# Recognizing a Campylobacter 3'-5' exonuclease with a helical minibinder

A surface that mixes exposed hydrophobic groups with charged ones makes conflicting demands on a partner. The hydrophobic groups favor being covered, while every charge or backbone amide covered along with them gives up water and needs something in return. The site considered here, on a 3'-5' exonuclease from Campylobacter, is of this kind: phenylalanines and leucines lie among lysines, an arginine and several acids, many of them on loops. The partner is a minibinder of 68 residues.

Target sequence: MIKIILDTETNGLFDCSVLSFSALILDDLNNVVDVIDRYYYRDENEEENEQALSINGLYDDVIKQKRINAKYPKHFKDDLEILELVKSADLIICHNVAFDVKHLEKAFNVDLSNIDKYCTMRKTQYLYNATIFKNGEPKFPKLSESLEYCGVNANDIKNKLGLDFHNSLFDVYCTLEIYKYLQK

Starting binder sequence: MTIKEELESMSDEELAELMRYYAIDEELYELVEEFEEAIDNDDEDDEKYIEVFREYVIEYLVLLLERR

In silico complex, binder last:
């Protein structure tokens, strides 16, 4: 069974490029057996989405620095190794998996509906009881809120990796801790 | 302008289209269908109903980028 925890950062919500892709490949005991951390440029003639970039920090000069030793394509849509990896998964695990799946499908022009999905946001929504919508439904937890529910101190992960939220590599390690908690 | 402010400025129809684009499971599909039904209903009694769904949809969409 191949389980993949993945995260994308993008140049917006809709009709935009993936700017980073990170993944943790898990064995049956949920040990990380491979780590992927890749950065990509916007498609040619695509404008910067300042709203998204102010959140994820992935301006062209940052991407250039992260790609100094890159041996993979400049644009996510051309990185067919990632497509093959994702299609090999028995389970895709993300915090708000709808976001990442749709960006993967659009970038590669594929249908991933037949791959099983696990959304840590949705799985923790009814367990994390900090805020309530007016209709009585629990609000959707942020990654940081779900991590807090699991009793994991985000600073321990930040210090170990030297990274912070809205970095795709940091985010997949946070998602891993939530997933492992939920499997107990 | 924040993502939330941008989404709050969208019409109900625009929010429904964006939500439907991201709906990958039955729960989200059902929510979108309910929201679209409320939009199509000219009944004045549904103003509070649409407002609650609009808030829920906006919170979901905000987390697509700010989910961390």

All structures and binding effects described here are evaluated by computer modelling, and none is measured. Each mutant is compared with the parent sequence, the best design up to that point, and its substitutions are carried forward only if it is predicted to bind better.

In the starting model, the binder's helix 2 lays L18, Y21 and Y22 against a patch formed by target L13, F14, F99 and K102. Binder D25 and E27 form salt bridges with target R122. Helix 4 runs past target F133 and F140, and ends in a tail whose R67 and R68 reach target acids, including D7.

## The end of helix 4 and the tail

The binder is first changed by L18I/L65Y, and what follows is a predicted impairment of binding. In the parent sequence, L18 in helix 2 rests on target F14, and L65 in helix 4 lies against target G12, L13 and F99. The mutant has no reliable modelled placement, so its contacts are unknown. Isoleucine branches closer to the backbone than leucine, and tyrosine adds bulk and a hydroxyl; either might fit these nonpolar contacts less well.

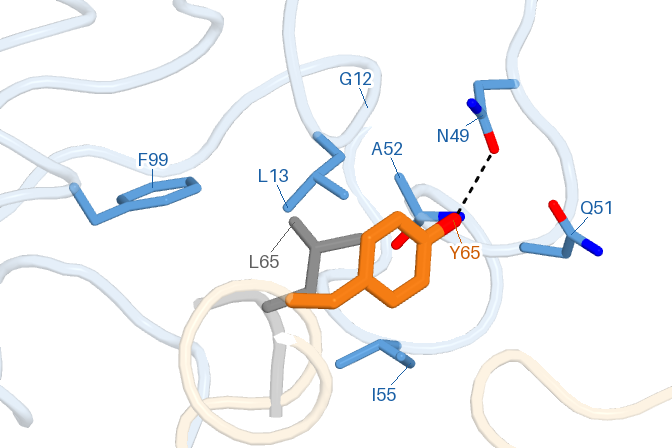
Binder substitution L65Y near target G12, L13 and F99, with the old side chain gray, the new one orange and target residues blue, as in all the close-ups. Here and below, any dashes link polar atoms that lie close in one sampled model; only those that persist from model to model count as bonds in the text.

The model estimates that K4E/L64F boosts binding. Position 4, in helix 1, has no lasting contact with the target as either lysine or glutamate. At position 64, leucine lies against target L13 and F99, whereas phenylalanine meets target N96, M121 and F140 and hydrogen-bonds to N96 through its backbone. The binder shifts as a whole: its Y21 gains a hydrogen bond to the backbone of target D15 and its Y56 one to target N135, while its E6 loses the bond to target Q51. A broad ring seated beside a methionine and another ring is a plausible source of the gain, though the charge reversal at position 4 may contribute. Both substitutions enter the parent sequence.

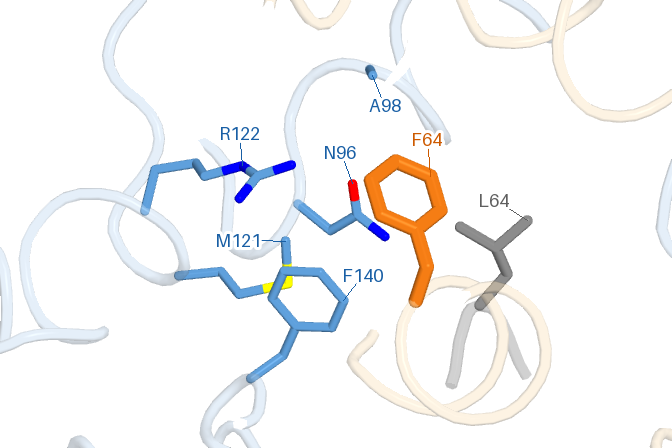
Binder L64F among target N96, M121 and F140, with the old binder laid onto the new pose.

The computed verdict on F64R/R67M is a large loss. The first substitution puts a charge in place of the ring that meets target M121 and F140. The second removes the charge of R67, which in the shifted pose lies along target M121, F140, P141 and K142 and hydrogen-bonds to the F140 backbone. The model cannot settle on a complex. Placing arginine in a largely nonpolar niche is probably costly, but the two effects cannot be separated.

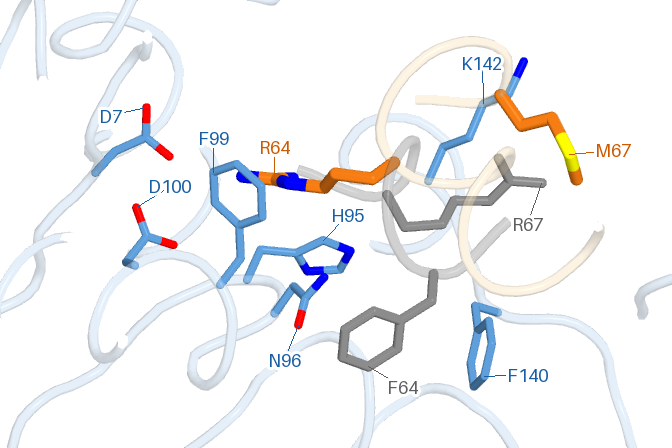
Binder F64R/R67M near target N96, F99 and F140, with the mutant laid onto the earlier design's pose.

Y22W/R68T brings a probable impairment on this target. In helix 2, tryptophan keeps the tyrosine's contacts with target F99, K102 and the L13 backbone, but lacks its hydrogen bond to target H103. In the tail, R68 gives up a salt bridge with target E9 and a hydrogen bond to the T8 backbone. Threonine settles instead against target L143, F165 and H166, while binder R67 pairs with target D7. The rearranged tail apparently does not repay what is lost at one or both positions.

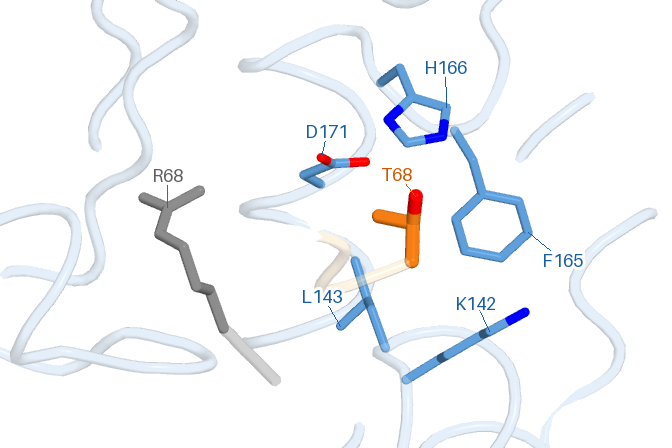
Binder R68T beside target L143, F165 and H166, with the old binder laid onto the new pose.

## The aromatic faces and their polar edges

Compared with the parent sequence, Y21H/Y60A is predicted to produce much looser binding. Binder Y21 lies against target F14, K102 and K106 and hydrogen-bonds to the D15 backbone. Binder Y60, in helix 4, touches target F133 and F140 and hydrogen-bonds to R122. Each tyrosine thus supplies both a nonpolar face and a polar contact. Histidine is shorter and more polar, and alanine has no ring at all, so both helices probably lose support. No dependable pose emerges.

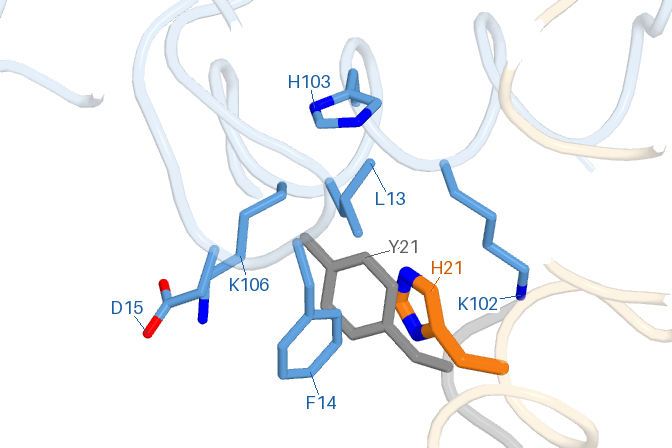
Binder Y21H near target F14, D15, K102 and K106.

The binder is next changed by D25L/E59A, with severe impairment as the expected result. D25, in the loop after helix 2, forms a salt bridge with target R122. E59, in helix 4, forms one with target K139 and also leans on target F133. Neither replacement can pair with a cation, and the mutant finds no convincing position on the target. Lost charge complementarity is the likely reason, although one bridge may matter more than the other.

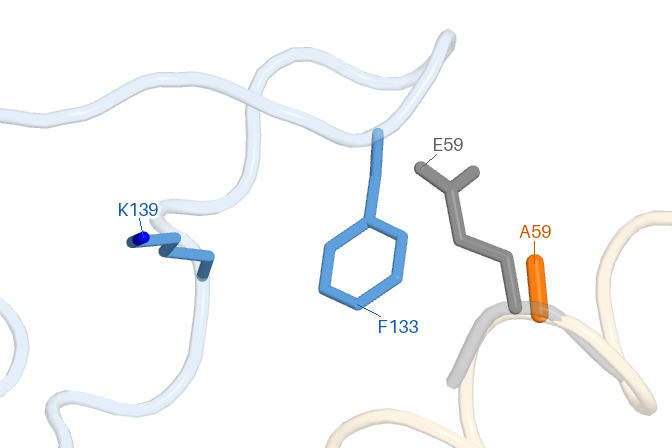
Binder E59A beside target F133 and K139.

By the model's estimate, I24F/F64L greatly diminishes binding. I24, in the same loop as D25, fits against target A98 and V101, where a phenyl ring may be too bulky. F64L restores the starting leucine, withdrawing the ring from target N96, M121 and F140. The bound arrangement is left uncertain. The result is consistent with a preference for phenylalanine at position 64, but crowding at position 24 could also account for it.

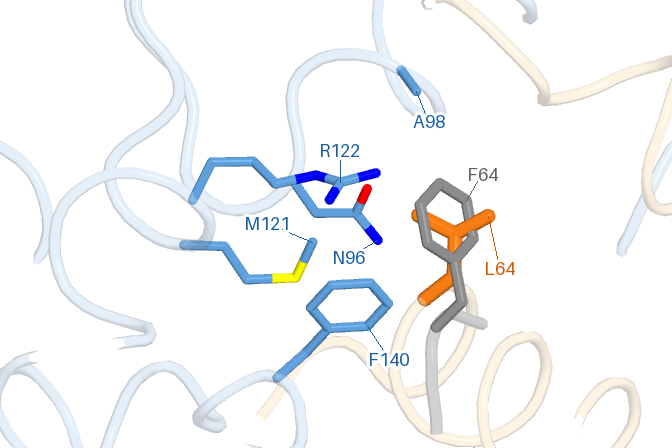
Binder F64L near target N96, M121 and F140.

For Y56S/E59V, the prediction is a large loss. Both helix 4 residues face the same target loop: Y56 touches F133 and N135 and hydrogen-bonds to the latter, while E59 touches F133 and pairs with K139. Serine keeps a hydroxyl but has little of tyrosine's reach. Valine is uncharged and a poorer helix former than glutamate. The model offers no trustworthy complex, perhaps because the hold on this loop weakens at neighboring turns of the helix.

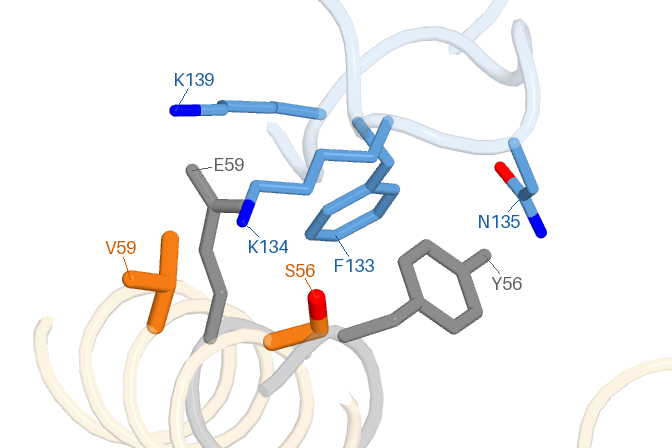
Binder Y56S/E59V facing target F133, K134, N135 and K139.

Y22E/Y60K gives a probable impairment, and a severe one. Binder Y22 covers target F99 and K102 while hydrogen-bonding to H103 and the L13 backbone. Glutamate might seem suited to the nearby lysine, but it would bring a charge against F99. Lysine at position 60 would bring a positive charge toward target R122 and remove a ring from target F133 and F140. These explanations remain inferences, since the mutant has no well-defined pose.

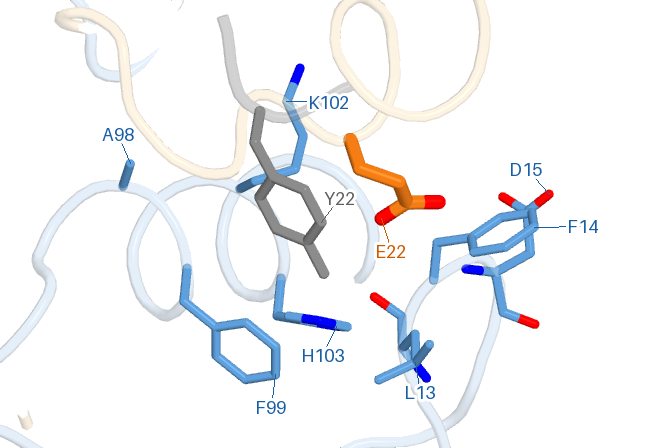
Binder Y22E near target L13, F99, K102 and H103, with the mutant laid onto the earlier design's pose.

Set against the parent sequence, L18Y/Y21S yields far looser computed binding. In effect, a tyrosine moves one turn along helix 2. Both original residues touch target F14, but Y21 also reaches target D15, K102 and K106. The model again fails to place the binder with confidence, which suggests that a ring at position 18 cannot stand in for one at position 21, or is itself poorly accommodated.

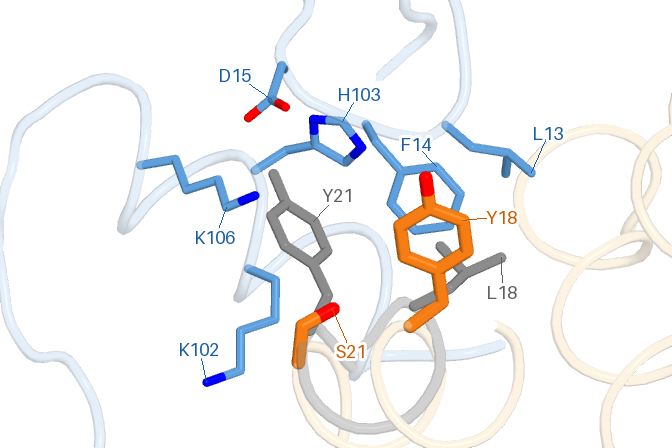
Binder L18Y/Y21S near target F14, D15, K102 and K106.

## Contacts around target F140 and K102

The binder is changed by L63S alone, and what follows is a large predicted enhancement. In the parent sequence, this helix 4 leucine touches target F133 and K139. Serine keeps both contacts and adds a hydrogen bond to the backbone of target F140. Nearby, binder E59 gains a hydrogen bond to the backbone of target K134 and packs against K139, while in helix 1, E6 comes to rest on target L13. The gain belongs to this one substitution. The likely reason is that a small hydroxyl side chain satisfies an exposed backbone group, which leucine cannot do, and lets the loop fit more snugly. S63 joins the parent sequence.

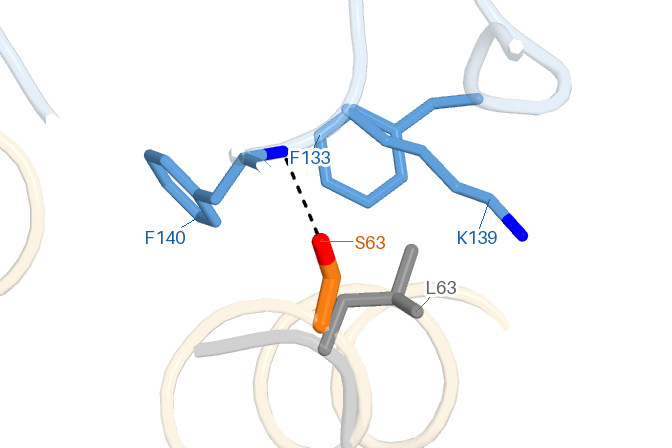
Binder L63S beside target F133, K139 and F140.

The model estimates that E27Q/F64M sharply diminishes binding. In helix 3, glutamine retains a hydrogen bond to target R122 but cannot form the glutamate's salt bridge. Methionine at position 64 leaves target N96, M121 and F140 for L13 and F99, the contacts that leucine makes in the starting design. Binder Y21 also loses its links to target D15 and K106. Hydrophobicity alone seems insufficient to hold position 64 in its niche, though the neutralized acid may share the blame.

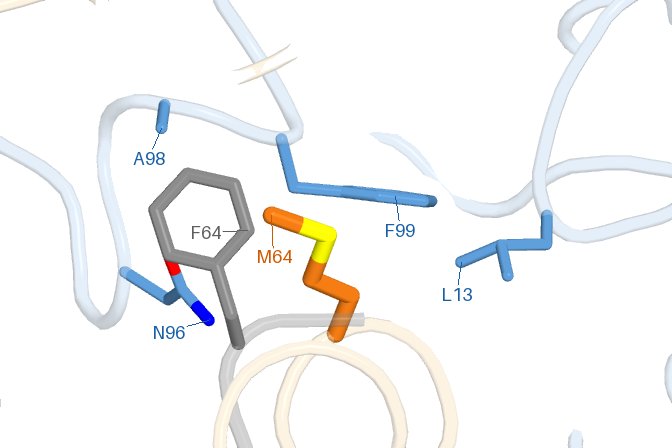
Binder F64M near target L13, N96 and F99, with the old binder laid onto the new pose.

The computed call for Y21S/Y22F is a heavy loss. Serine at position 21 still touches target K102, but no longer F14, K106 or the D15 backbone. Phenylalanine at position 22 stays against target F99 and K102 while forfeiting the hydrogen bonds to H103 and the L13 backbone. One position loses its ring and the other its hydroxyl, and a new contact between binder M10 and target F14 evidently does not compensate.

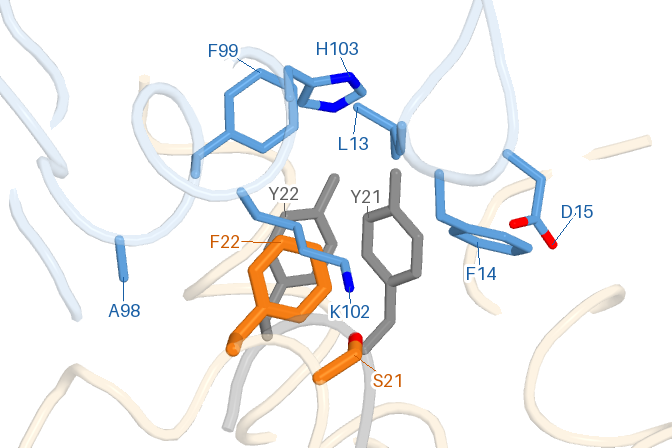
Binder Y21S/Y22F near target L13, F14, F99, K102 and H103.

With Y21P/E66K, the probable outcome is strong impairment. Proline removes the ring that spans target F14, K102 and K106, and because it lacks an amide hydrogen it may also distort helix 2. E66, at the end of helix 4, only grazes target K142, but lysine there would set like charges close together. No credible pose is available to distinguish these effects.

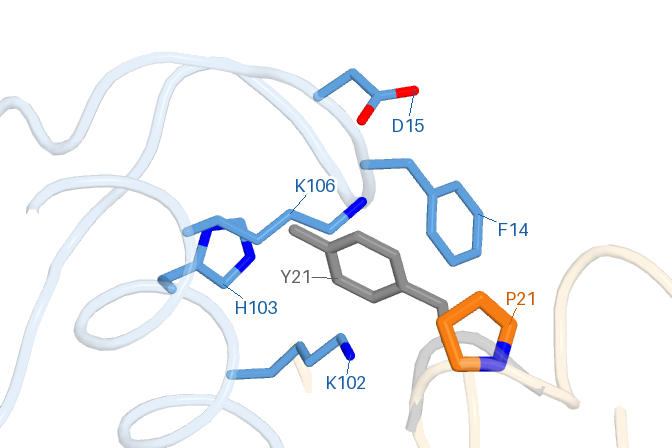
Binder Y21P near target F14, D15, K102 and K106.

## The tail and the flanks of the interface

E66W/R68T, relative to the parent sequence, is expected to produce much looser binding. Tryptophan turns the glancing contact with target K142 into real packing. However, binder R68 here forms salt bridges with target D7, E9 and D100 and hydrogen-bonds to the T8 backbone, and threonine again moves off to target L143, F165 and H166. Binder R67 takes over the bridges to D7 and D100, while binder E59 loses its bond to the target K134 backbone. Both mutants containing R68T fare worse, which hints that the acidic cluster is best served from position 68, although neither isolates that substitution.

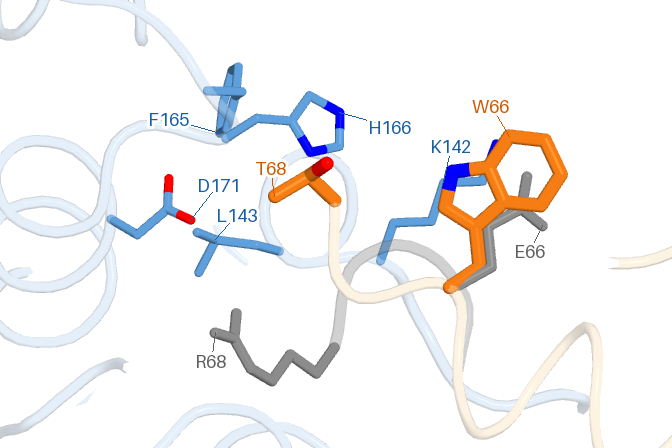
Binder E66W/R68T near target K142, L143, F165 and H166, with the old binder laid onto the new pose.

The binder is then changed by L28M/R67A, and enhancement is the predicted result. Position 28, in helix 3, has no persistent target contact before or after. R67 by now merely brushes target H95, K142, L143 and H166, whereas alanine sits against target M121 and F140 and hydrogen-bonds to N96 through its backbone. Binder Y22 gains packing on target H103, though binder Y21 loses its bond to the D15 backbone. Removing a long, unpaired cation near target K142 may let the tail settle closer, but an indirect effect of M28 cannot be excluded. Both substitutions are carried forward.

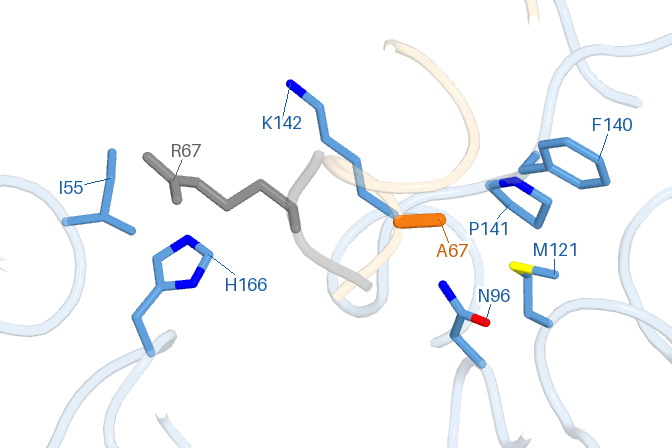
Binder R67A near target N96, M121, F140 and K142.

The model estimates that Y56H leaves binding essentially unchanged. Tyrosine at this helix 4 position touches target F133 and hydrogen-bonds to N135, while histidine only skims N135. The contacts do not explain why this costs so little; the position may simply be peripheral. The parent sequence keeps Y56.

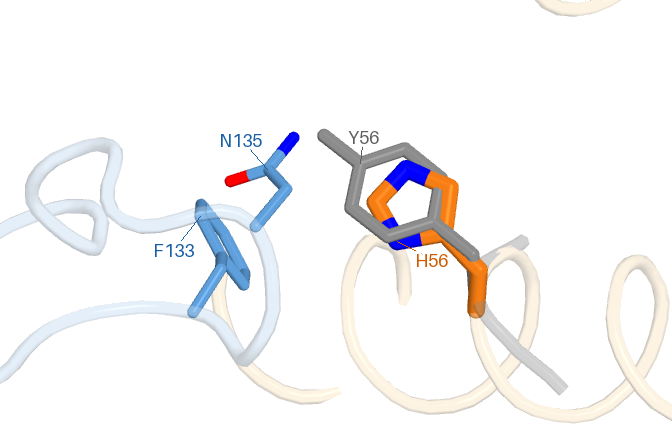
Binder Y56H beside target F133 and N135.

## The assembled interface

The best design carries K4E/L28M/L63S/F64 in place of L64 and R67A, five substitutions in all. It is predicted to bind far better than the starting binder, and its modelled interface is a confident one.

Final binder sequence: MTIEEELESMSDEELAELMRYYAIDEEMYELVEEFEEAIDNDDEDDEKYIEVFREYVIEYLVSFLEAR

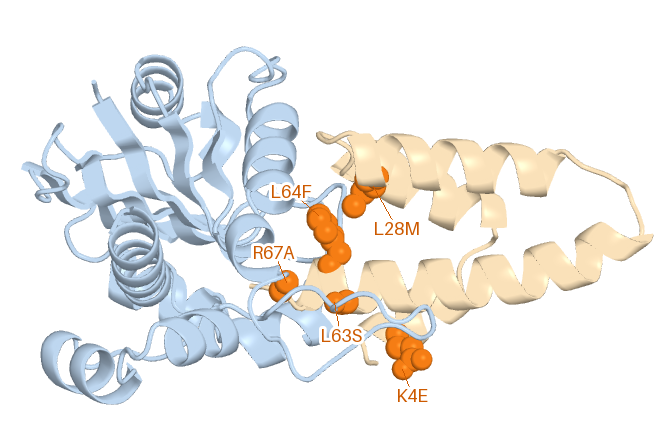
The whole final complex, with the target pale blue, the binder pale orange and the side chains that differ from the start shown as orange spheres.

## What this target wants from a binder

On helix 2, the predictions favor tyrosines at binder positions 21 and 22, whose rings cover target F14, F99 and K102, with Y22 also hydrogen-bonding to H103 and the L13 backbone. Aliphatic residues at binder positions 18, 24 and 65 complete this patch. On helix 4, they favor tyrosine at 60 and phenylalanine at 64 against target F140, with serine at 63 bonding to its backbone and alanine at 67 tucked alongside. The serine is the only gain traced to a single substitution; the other preferences rest on paired changes and modelled contacts.

Around this core, the predictions favor matched charges: acids at binder positions 25 and 27 for target R122, glutamate at 59 for target K139, and arginine at 68 for the acidic cluster around target E9. Position 56 accepts histidine as well as tyrosine. They disfavor shrinking or charging the central aromatic residues, stripping the polar group from Y22, adding bulk at the aliphatic contacts, placing proline in helix 2, and neutralizing residues that form salt bridges.